# Designing a minibinder against a Megamonas DUF3783 protein

The target was a DUF3783 domain-containing protein from Megamonas.

Target sequence: MKKNIQEMILLYNFTDELRLMEIKTLLEAMKIKVITVDKEEHYQKIGYLFGLKGFNKVQPTNEEVLNFEYELMMFHNFTKPRLDNVLKAMREKNLQVPICKAVVTTFNRFWSIARVCHALEKEHLAMQKQDA

Starting binder sequence: SARSDYEVLLEFEEMLGGALDKPEFVEFYKDVTEEFIVRLQKNNPKFSKKFDKLLKQLDKAKSIEDIIKTVADLIKLQEEVMAAQ

Backbone model:
């Protein structure tokens, strides 16, 4: 009996349409389901966007549009080697790997995209300070 | 943070309130609840015995209602964790 484990990648805030299309083409060739999310959906739960069990759509709020400057790439249902293979495949095609990357966890699936972005931005800025 | 984890548990509790009481959902939500307890236990070793009690309680759960009771107890324990901060 075949186990139906679908590798999924969420792409958020990819504003270069050609770059986005090239990345989607690569990932789809690797049998990965690609989920693209517009900047305006920053309020939405990660779990809903990935179609995870139990999550319902959250309605838009009156909150400001997220001021997040980085591309976000989130991974679900990946082994470590398979995730590394994705990153390697992107580099071999001269597709710059986004700085902000995360795997879906039990906790962060309840977060909005905005909250994930804030956490990863804080981590990135902290790493830059360490390198100084 | 302890507050951030608490808020996620409240959202998870709300999700459980709408869950269907069928074996596949019971198994799924038991697995998710176990992951919550284990991660919170790891982050709060002073409370390890109390989290172990909840893991044993969860192991015996047979329905969504049983899981809801365990999550309610988990939320109360997380409140104790926050009060100790």
């Amino acid at each position: 009996m075949k186990k139906n484990i679908q590798e999924m990648i969420l792409l958020y805030n990819f504003t270069d349409e050609l770059r986005l299309m090239e990345i989607k083409t690569l990932l789809e060739a690797m049998k990965i389901k690609v989920i693209t999310v517009d900047k305006e959906e920053h309020y939405q739960k990660i779990g809903y966007l990935f179609g995870l069990k139990g999550f319902n759509k959250v309605q838009p709020t009156n909150e400001e549009v997220l001021n997040f400057e980085y591309e976000l790439m989130m991974f679900h249902n990946f082994t470590k080697p398979r995730l590394d293979n994705v990153l390697k495949a992107m580099r071999e095609k001269n597709l710059q790997v986004p700085i902000c990357k995360a795997v879906v966890t039990t906790f962060n699936r309840f977060w909005s995209i905005a909250r994930v972005c804030h956490a990863l931005e804080k981590e990135h800025l902290a790493m830059q300070k360490q390198d100084a | 943070s302890a507050r951030s984890d608490y808020e996620v548990l409240l959202e998870f509790e709300e999700m459980l309130g709408g869950a269907l009481d069928k074996p596949e959902f019971v198994e799924f939500y038991k697995d998710v609840t176990e992951e919550f307890i284990v991660r919170l236990q790891k982050n709060n070793p002073k409370f390890s015995k109390k989290f172990d009690k909840l893991l044993k309680q969860l192991d015996k759960a047979k329905s969504i209602e049983d899981i809801i009771k365990t999550v309610a107890d988990l939320i109360k324990l997380q409140e104790e964790v926050m009060a100790a901060q």

Every structure and outcome below reflects a computed view of the interface, and none was measured in a laboratory.

## Helices 1 and 2 facing target K53 and F107

The first candidate carried F28H, in binder helix 2. The starting design could not be placed reliably on the target, so F28 had no assignable contacts. In the F28H variant, predicted recognition of the target was greatly improved over the start. H28 rested against target K53, suggesting that a ring with polar atoms suited this lysine's surroundings better than a pure hydrocarbon ring. This variant became the running best.

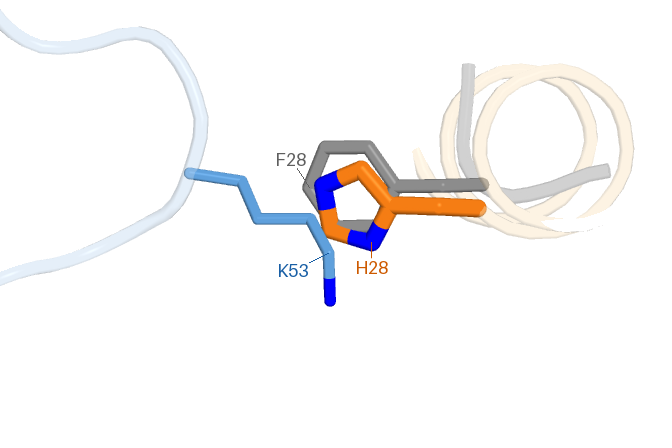
F28H beside target K53, with the old side chain in gray, the new one in orange and target residues in blue. These views use one predicted model apiece and draw its polar contacts as dashes; the text counts only contacts that most of the models share.

D5I replaced a helix 1 aspartate that lay against target F107. The mutation was predicted to be strongly unfavorable for binding and was dropped. The binder no longer had a dependable placement. Isoleucine might seem a natural partner for phenylalanine, but aspartate near the start of a helix can stabilize it, which may have mattered more here.

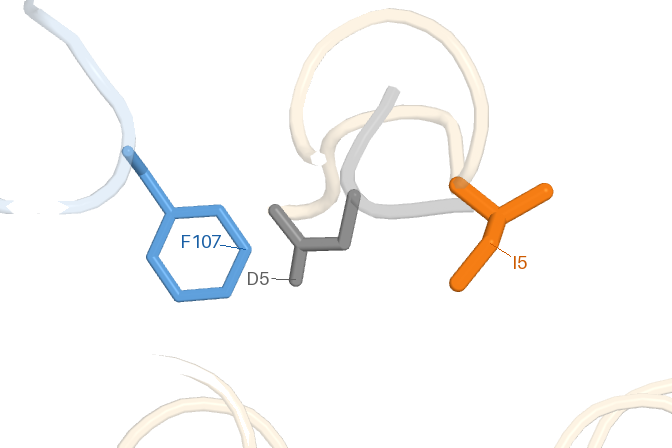
D5I near target F107, with the variant laid onto the earlier design's pose.

Y29F+F47Y changed binder Y29, which grazed target K53 and G54, and binder F47, a loop residue with no lasting target contact. Benchmarked against the running best, the variant ranked lower for predicted binding and was set aside. F29 grazed the same residues and Y47 stayed off the target, so the contacts neither explained the loss nor assigned it to one mutation.

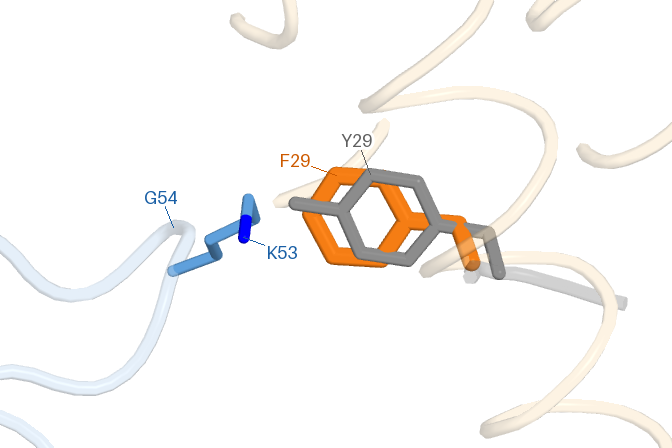
Y29F beside target K53 and G54.

H28F+D52E altered the histidine resting on target K53 and a helix 3 aspartate with no regular partner on the target. The predicted affinity trailed that of the running best by a wide margin, and neither mutation was kept. The binding position became uncertain again. Since the first candidate had isolated position 28, the return to phenylalanine was probably enough to cause the loss.

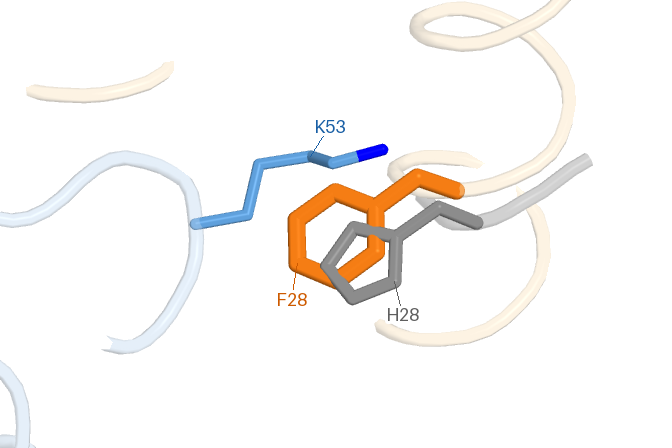
H28F beside target K53.

## Along helix 2

F36V shortened a binder residue that nestled against target T106, F107 and F110. In this variant, modelled recognition was far poorer than in the running best, so F36 stayed. No reliable arrangement of the complex emerged. Valine may have been too short to reach this patch, and its branching close to the backbone is also poorly suited to a helix.

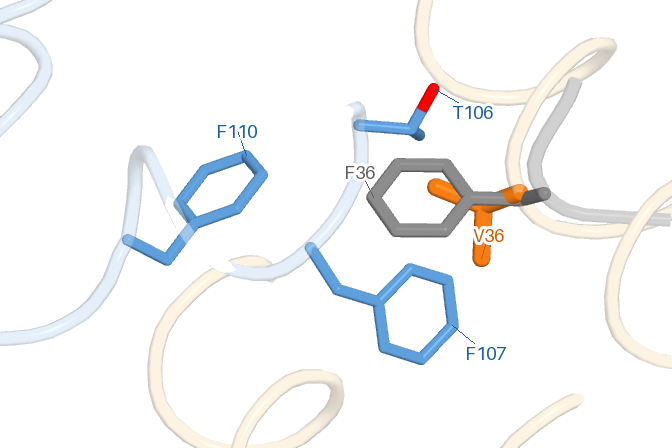
F36V with target T106, F107 and F110.

V26I enlarged a helix 2 residue that made no consistent contact with the target. It was predicted to be roughly neutral for binding and was not adopted. I26 also stayed clear of the target, so the extra carbon probably had nothing to engage.

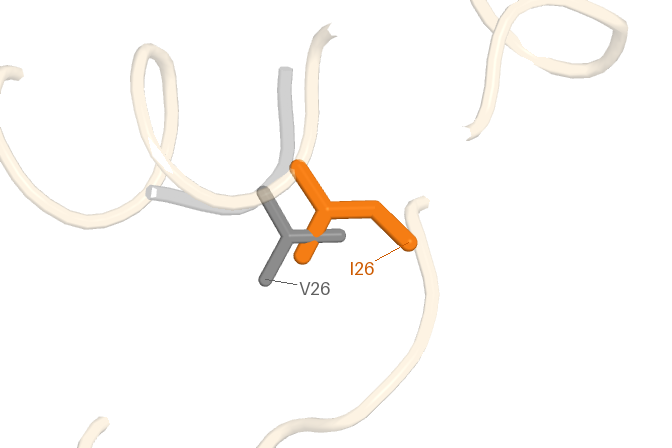
V26I, with no target residue close enough to be drawn.

Y29G+F36E changed both the binder tyrosine skimming target K53 and G54 and the binder phenylalanine lying on target T106, F107 and F110. Against the running best, the variant ranked far lower for predicted binding and was discarded. Its placement was too uncertain to assign contacts. A charge beside the target's aromatic rings could have been costly, as could a flexible glycine within the helix, but the effects were not separated.

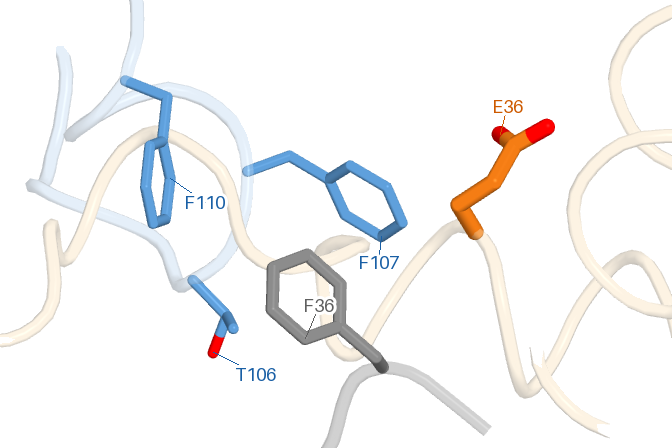
F36E near target T106, F107 and F110, with the variant laid onto the earlier design's pose.

V32I extended a binder side chain that only brushed target T106. The computed affinity about equaled that of the running best, and V32 was retained. I32 brushed target R109 as well as T106, but these contacts were apparently too light to matter.

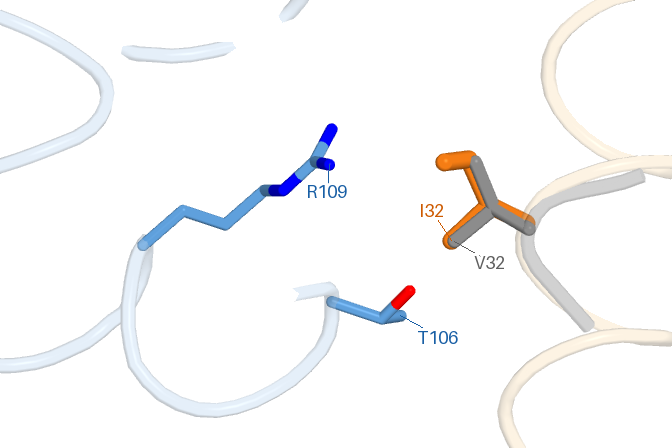
V32I with target T106 and R109.

R39A trimmed a binder arginine that leaned on target F107. In this variant, predicted recognition was improved over the running best, and R39A was carried forward alongside F28H. A39 made only glancing contact with F107, so the gain came with less contact at this position. Alanine may have steadied the helix or spared the aromatic patch a bulky, charged neighbor.

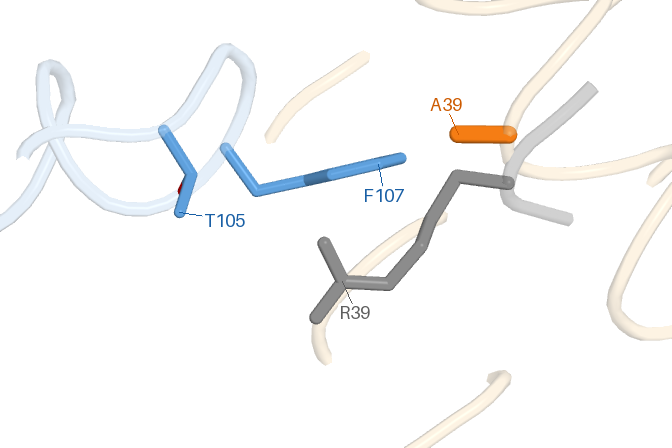
R39A with target T105 and F107.

## The binder loop beside target K53

F25W enlarged a binder loop residue that sat against target K53. The mutation was predicted to be favorable for binding and joined the running best. W25 sat against the same lysine, so the contacts offered no clear reason for the gain.

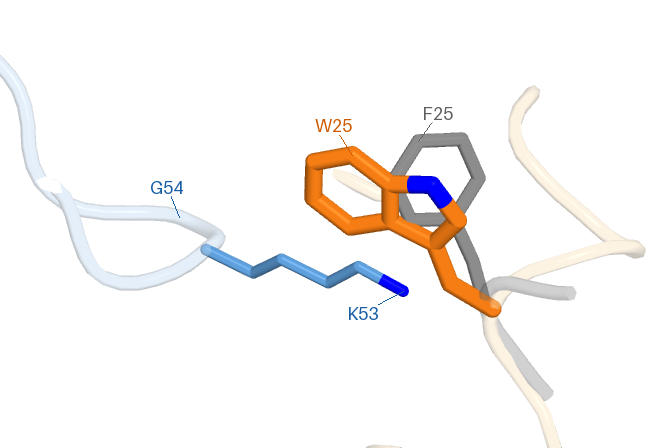
F25W beside target K53 and G54.

G17K+W25E replaced that tryptophan on target K53, together with a helix 1 glycine that had no persistent target contact. Benchmarked against the running best, the variant ranked higher for predicted binding, and both mutations were kept. K17 remained off the target, while E25 lay against K53 without a salt bridge. Glutamate may have complemented the nearby positive charge, or replacing glycine may have stiffened helix 1, but neither mutation could be credited alone.

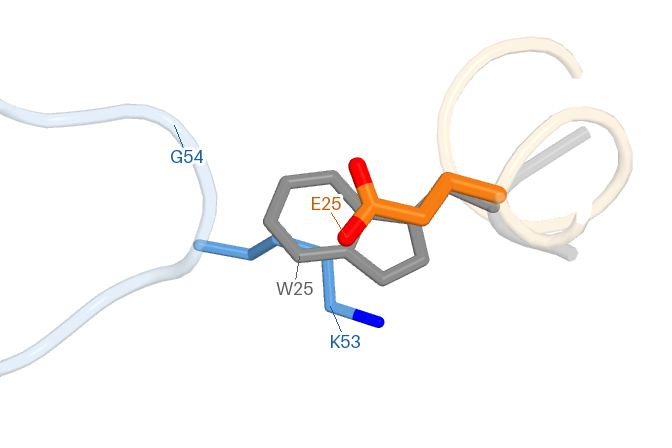
W25E beside target K53 and G54.

## Side chains around target T106, K53 and G54

E25Y+F36Q changed the binder glutamate next to target K53 and the binder phenylalanine spanning target T106, F107 and F110. The expected affinity roughly matched that of the running best, which stayed unchanged. Y25 still touched K53, while Q36 met T106 and F107, hydrogen-bonded to the T106 backbone and no longer reached F110. Elsewhere, binder L9 gained contact with F107, binder E24 settled against K53 with a salt bridge, and binder E35 lost its hydrogen bond to T106. These gains and losses may have offset one another.

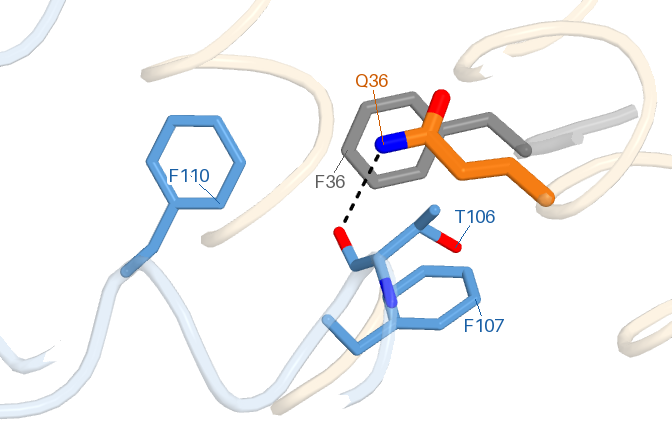
F36Q with target T106, F107 and F110.

E35Q removed the charge from a helix 2 residue that touched target T106 and hydrogen-bonded to it. In this variant, predicted recognition was about equal to that of the running best, and E35 stayed. Q35 preserved both interactions, suggesting that a neutral polar group served as well as a charged one.

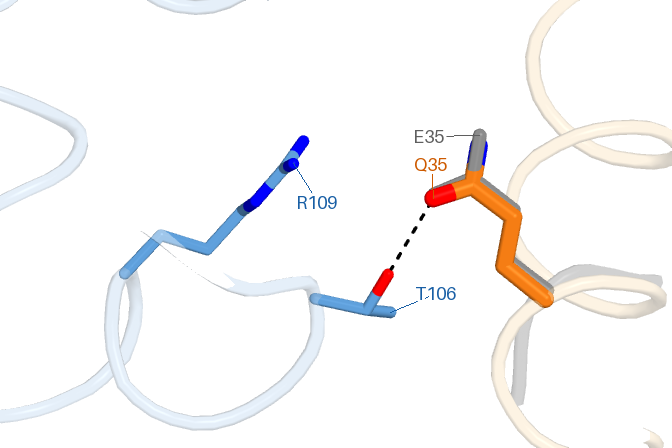
E35Q with target T106 and R109.

H28Y exchanged the binder histidine on target K53 for a larger ring. It was computed to be essentially neutral for binding and was not taken forward. Y28 kept the contact and added a hydrogen bond to the K53 backbone. Histidine and tyrosine both carry polar atoms that phenylalanine lacks, which may explain the preference at this position.

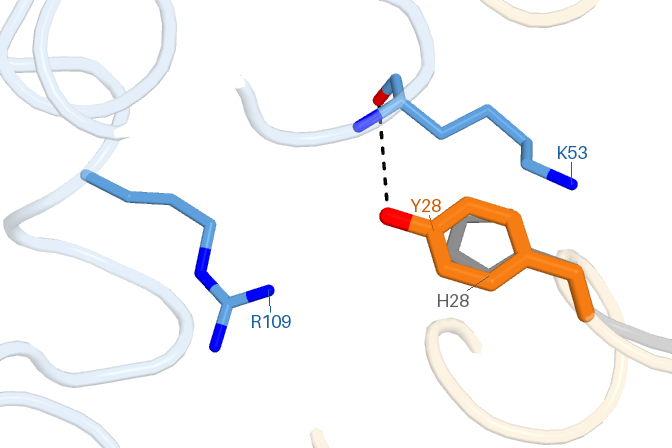
H28Y with target K53 and R109.

E25D shortened the binder's acidic loop residue lying against target K53. The variant ranked about equally with the running best for predicted binding, so E25 remained. D25 held the contact and formed a salt bridge with K53. Such ion pairs compete with water, which may be why this one brought no clear benefit.

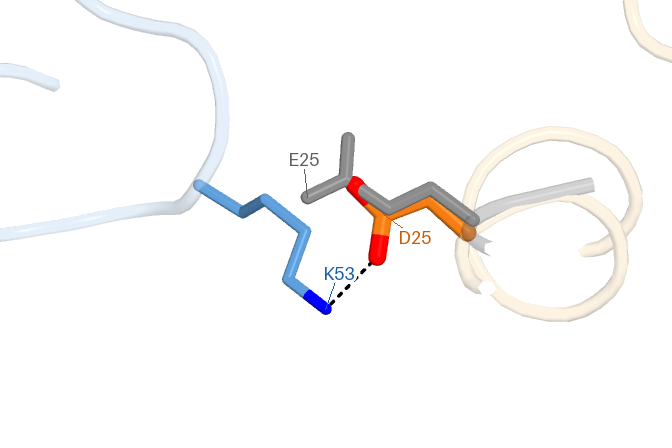
E25D beside target K53.

## Contacts around target F110

M15Q+N44H altered a helix 1 methionine that lay across target G54, F55 and F110, and a binder loop asparagine with no stable target contact. The modelled affinity was about level with that of the running best, and the pair was not kept. Q15 still touched G54 and F110, losing F55 but hydrogen-bonding to the G54 backbone, while H44 stayed off the target. The new polar bond may have compensated for the lost hydrophobic contact.

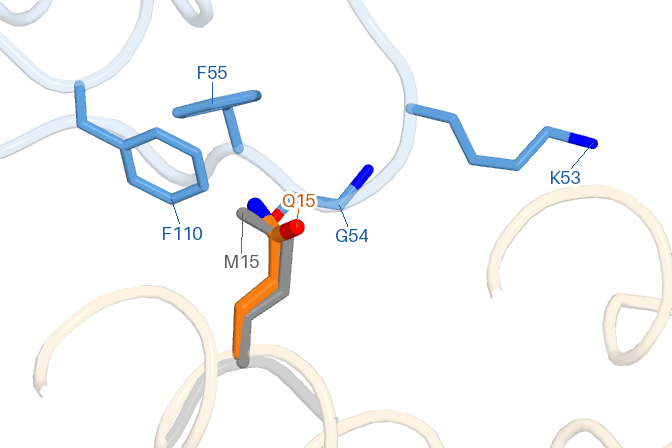
M15Q with target K53, G54, F55 and F110.

F36L put an aliphatic side chain in place of the binder ring on target T106, F107 and F110. In this variant, predicted recognition was much the same as in the running best, which kept F36. L36 contacted T106 and F107 but not F110. An aromatic ring therefore seemed dispensable, and leucine probably offered reach that valine lacked, although valine had been tried in an earlier design.

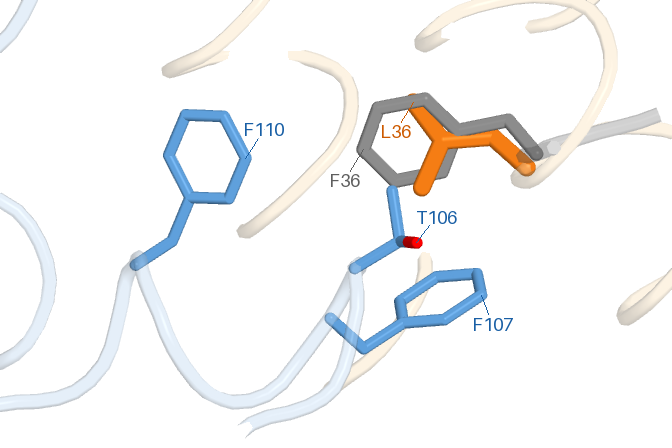
F36L with target T106, F107 and F110.

## The interface as a whole

The best design overall differed from the start by G17K+F25E+F28H+R39A. It ranked far above the start for predicted binding, and its interface was modelled with confidence.

Final binder sequence: SARSDYEVLLEFEEMLKGALDKPEEVEHYKDVTEEFIVALQKNNPKFSKKFDKLLKQLDKAKSIEDIIKTVADLIKLQEEVMAAQ

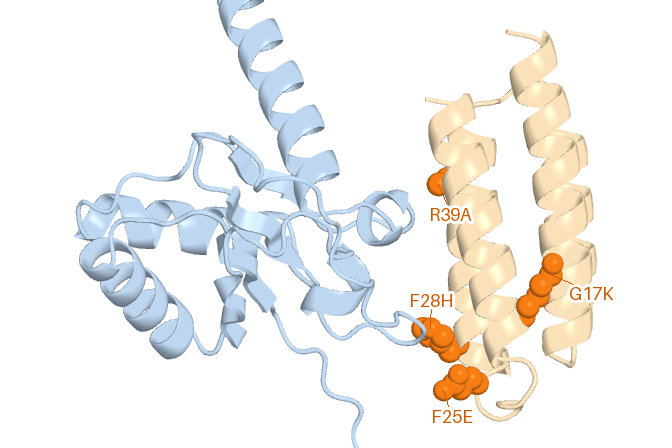
The whole final complex, with the target in pale blue, the binder in pale orange and side chains that differ from the start as orange spheres.

The predictions favored a binder that covered the target's aromatic residues F107 and F110. Binder D5, V8, F36 and L40 lay against F107, while V8, E11, F12, M15 and F36 lay against F110, with M15 also reaching target G54 and F55. Polar links accompanied this packing: binder S4 hydrogen-bonded to target R115, binder E11 formed a salt bridge with target K45, and binder E35 hydrogen-bonded to target T106. Binder E25 and H28 both met target K53.

On the binder, the predictions favored a ring with polar atoms at position 28, either histidine or tyrosine, and alanine over arginine at 39. Position 36 appeared to need enough length to reach target T106 and F107, as phenylalanine and leucine did, and glutamine did in a paired change. Position 35 accepted glutamate or glutamine. Position 25 accepted glutamate or aspartate alongside K17, with no clear requirement for a charge.

The changes to avoid, according to the predictions, were phenylalanine at 28, isoleucine at 5, valine at 36, and the pairs Y29G+F36E and Y29F+F47Y. An added hydrogen bond or salt bridge to target K53 was not in itself enough to improve predicted binding.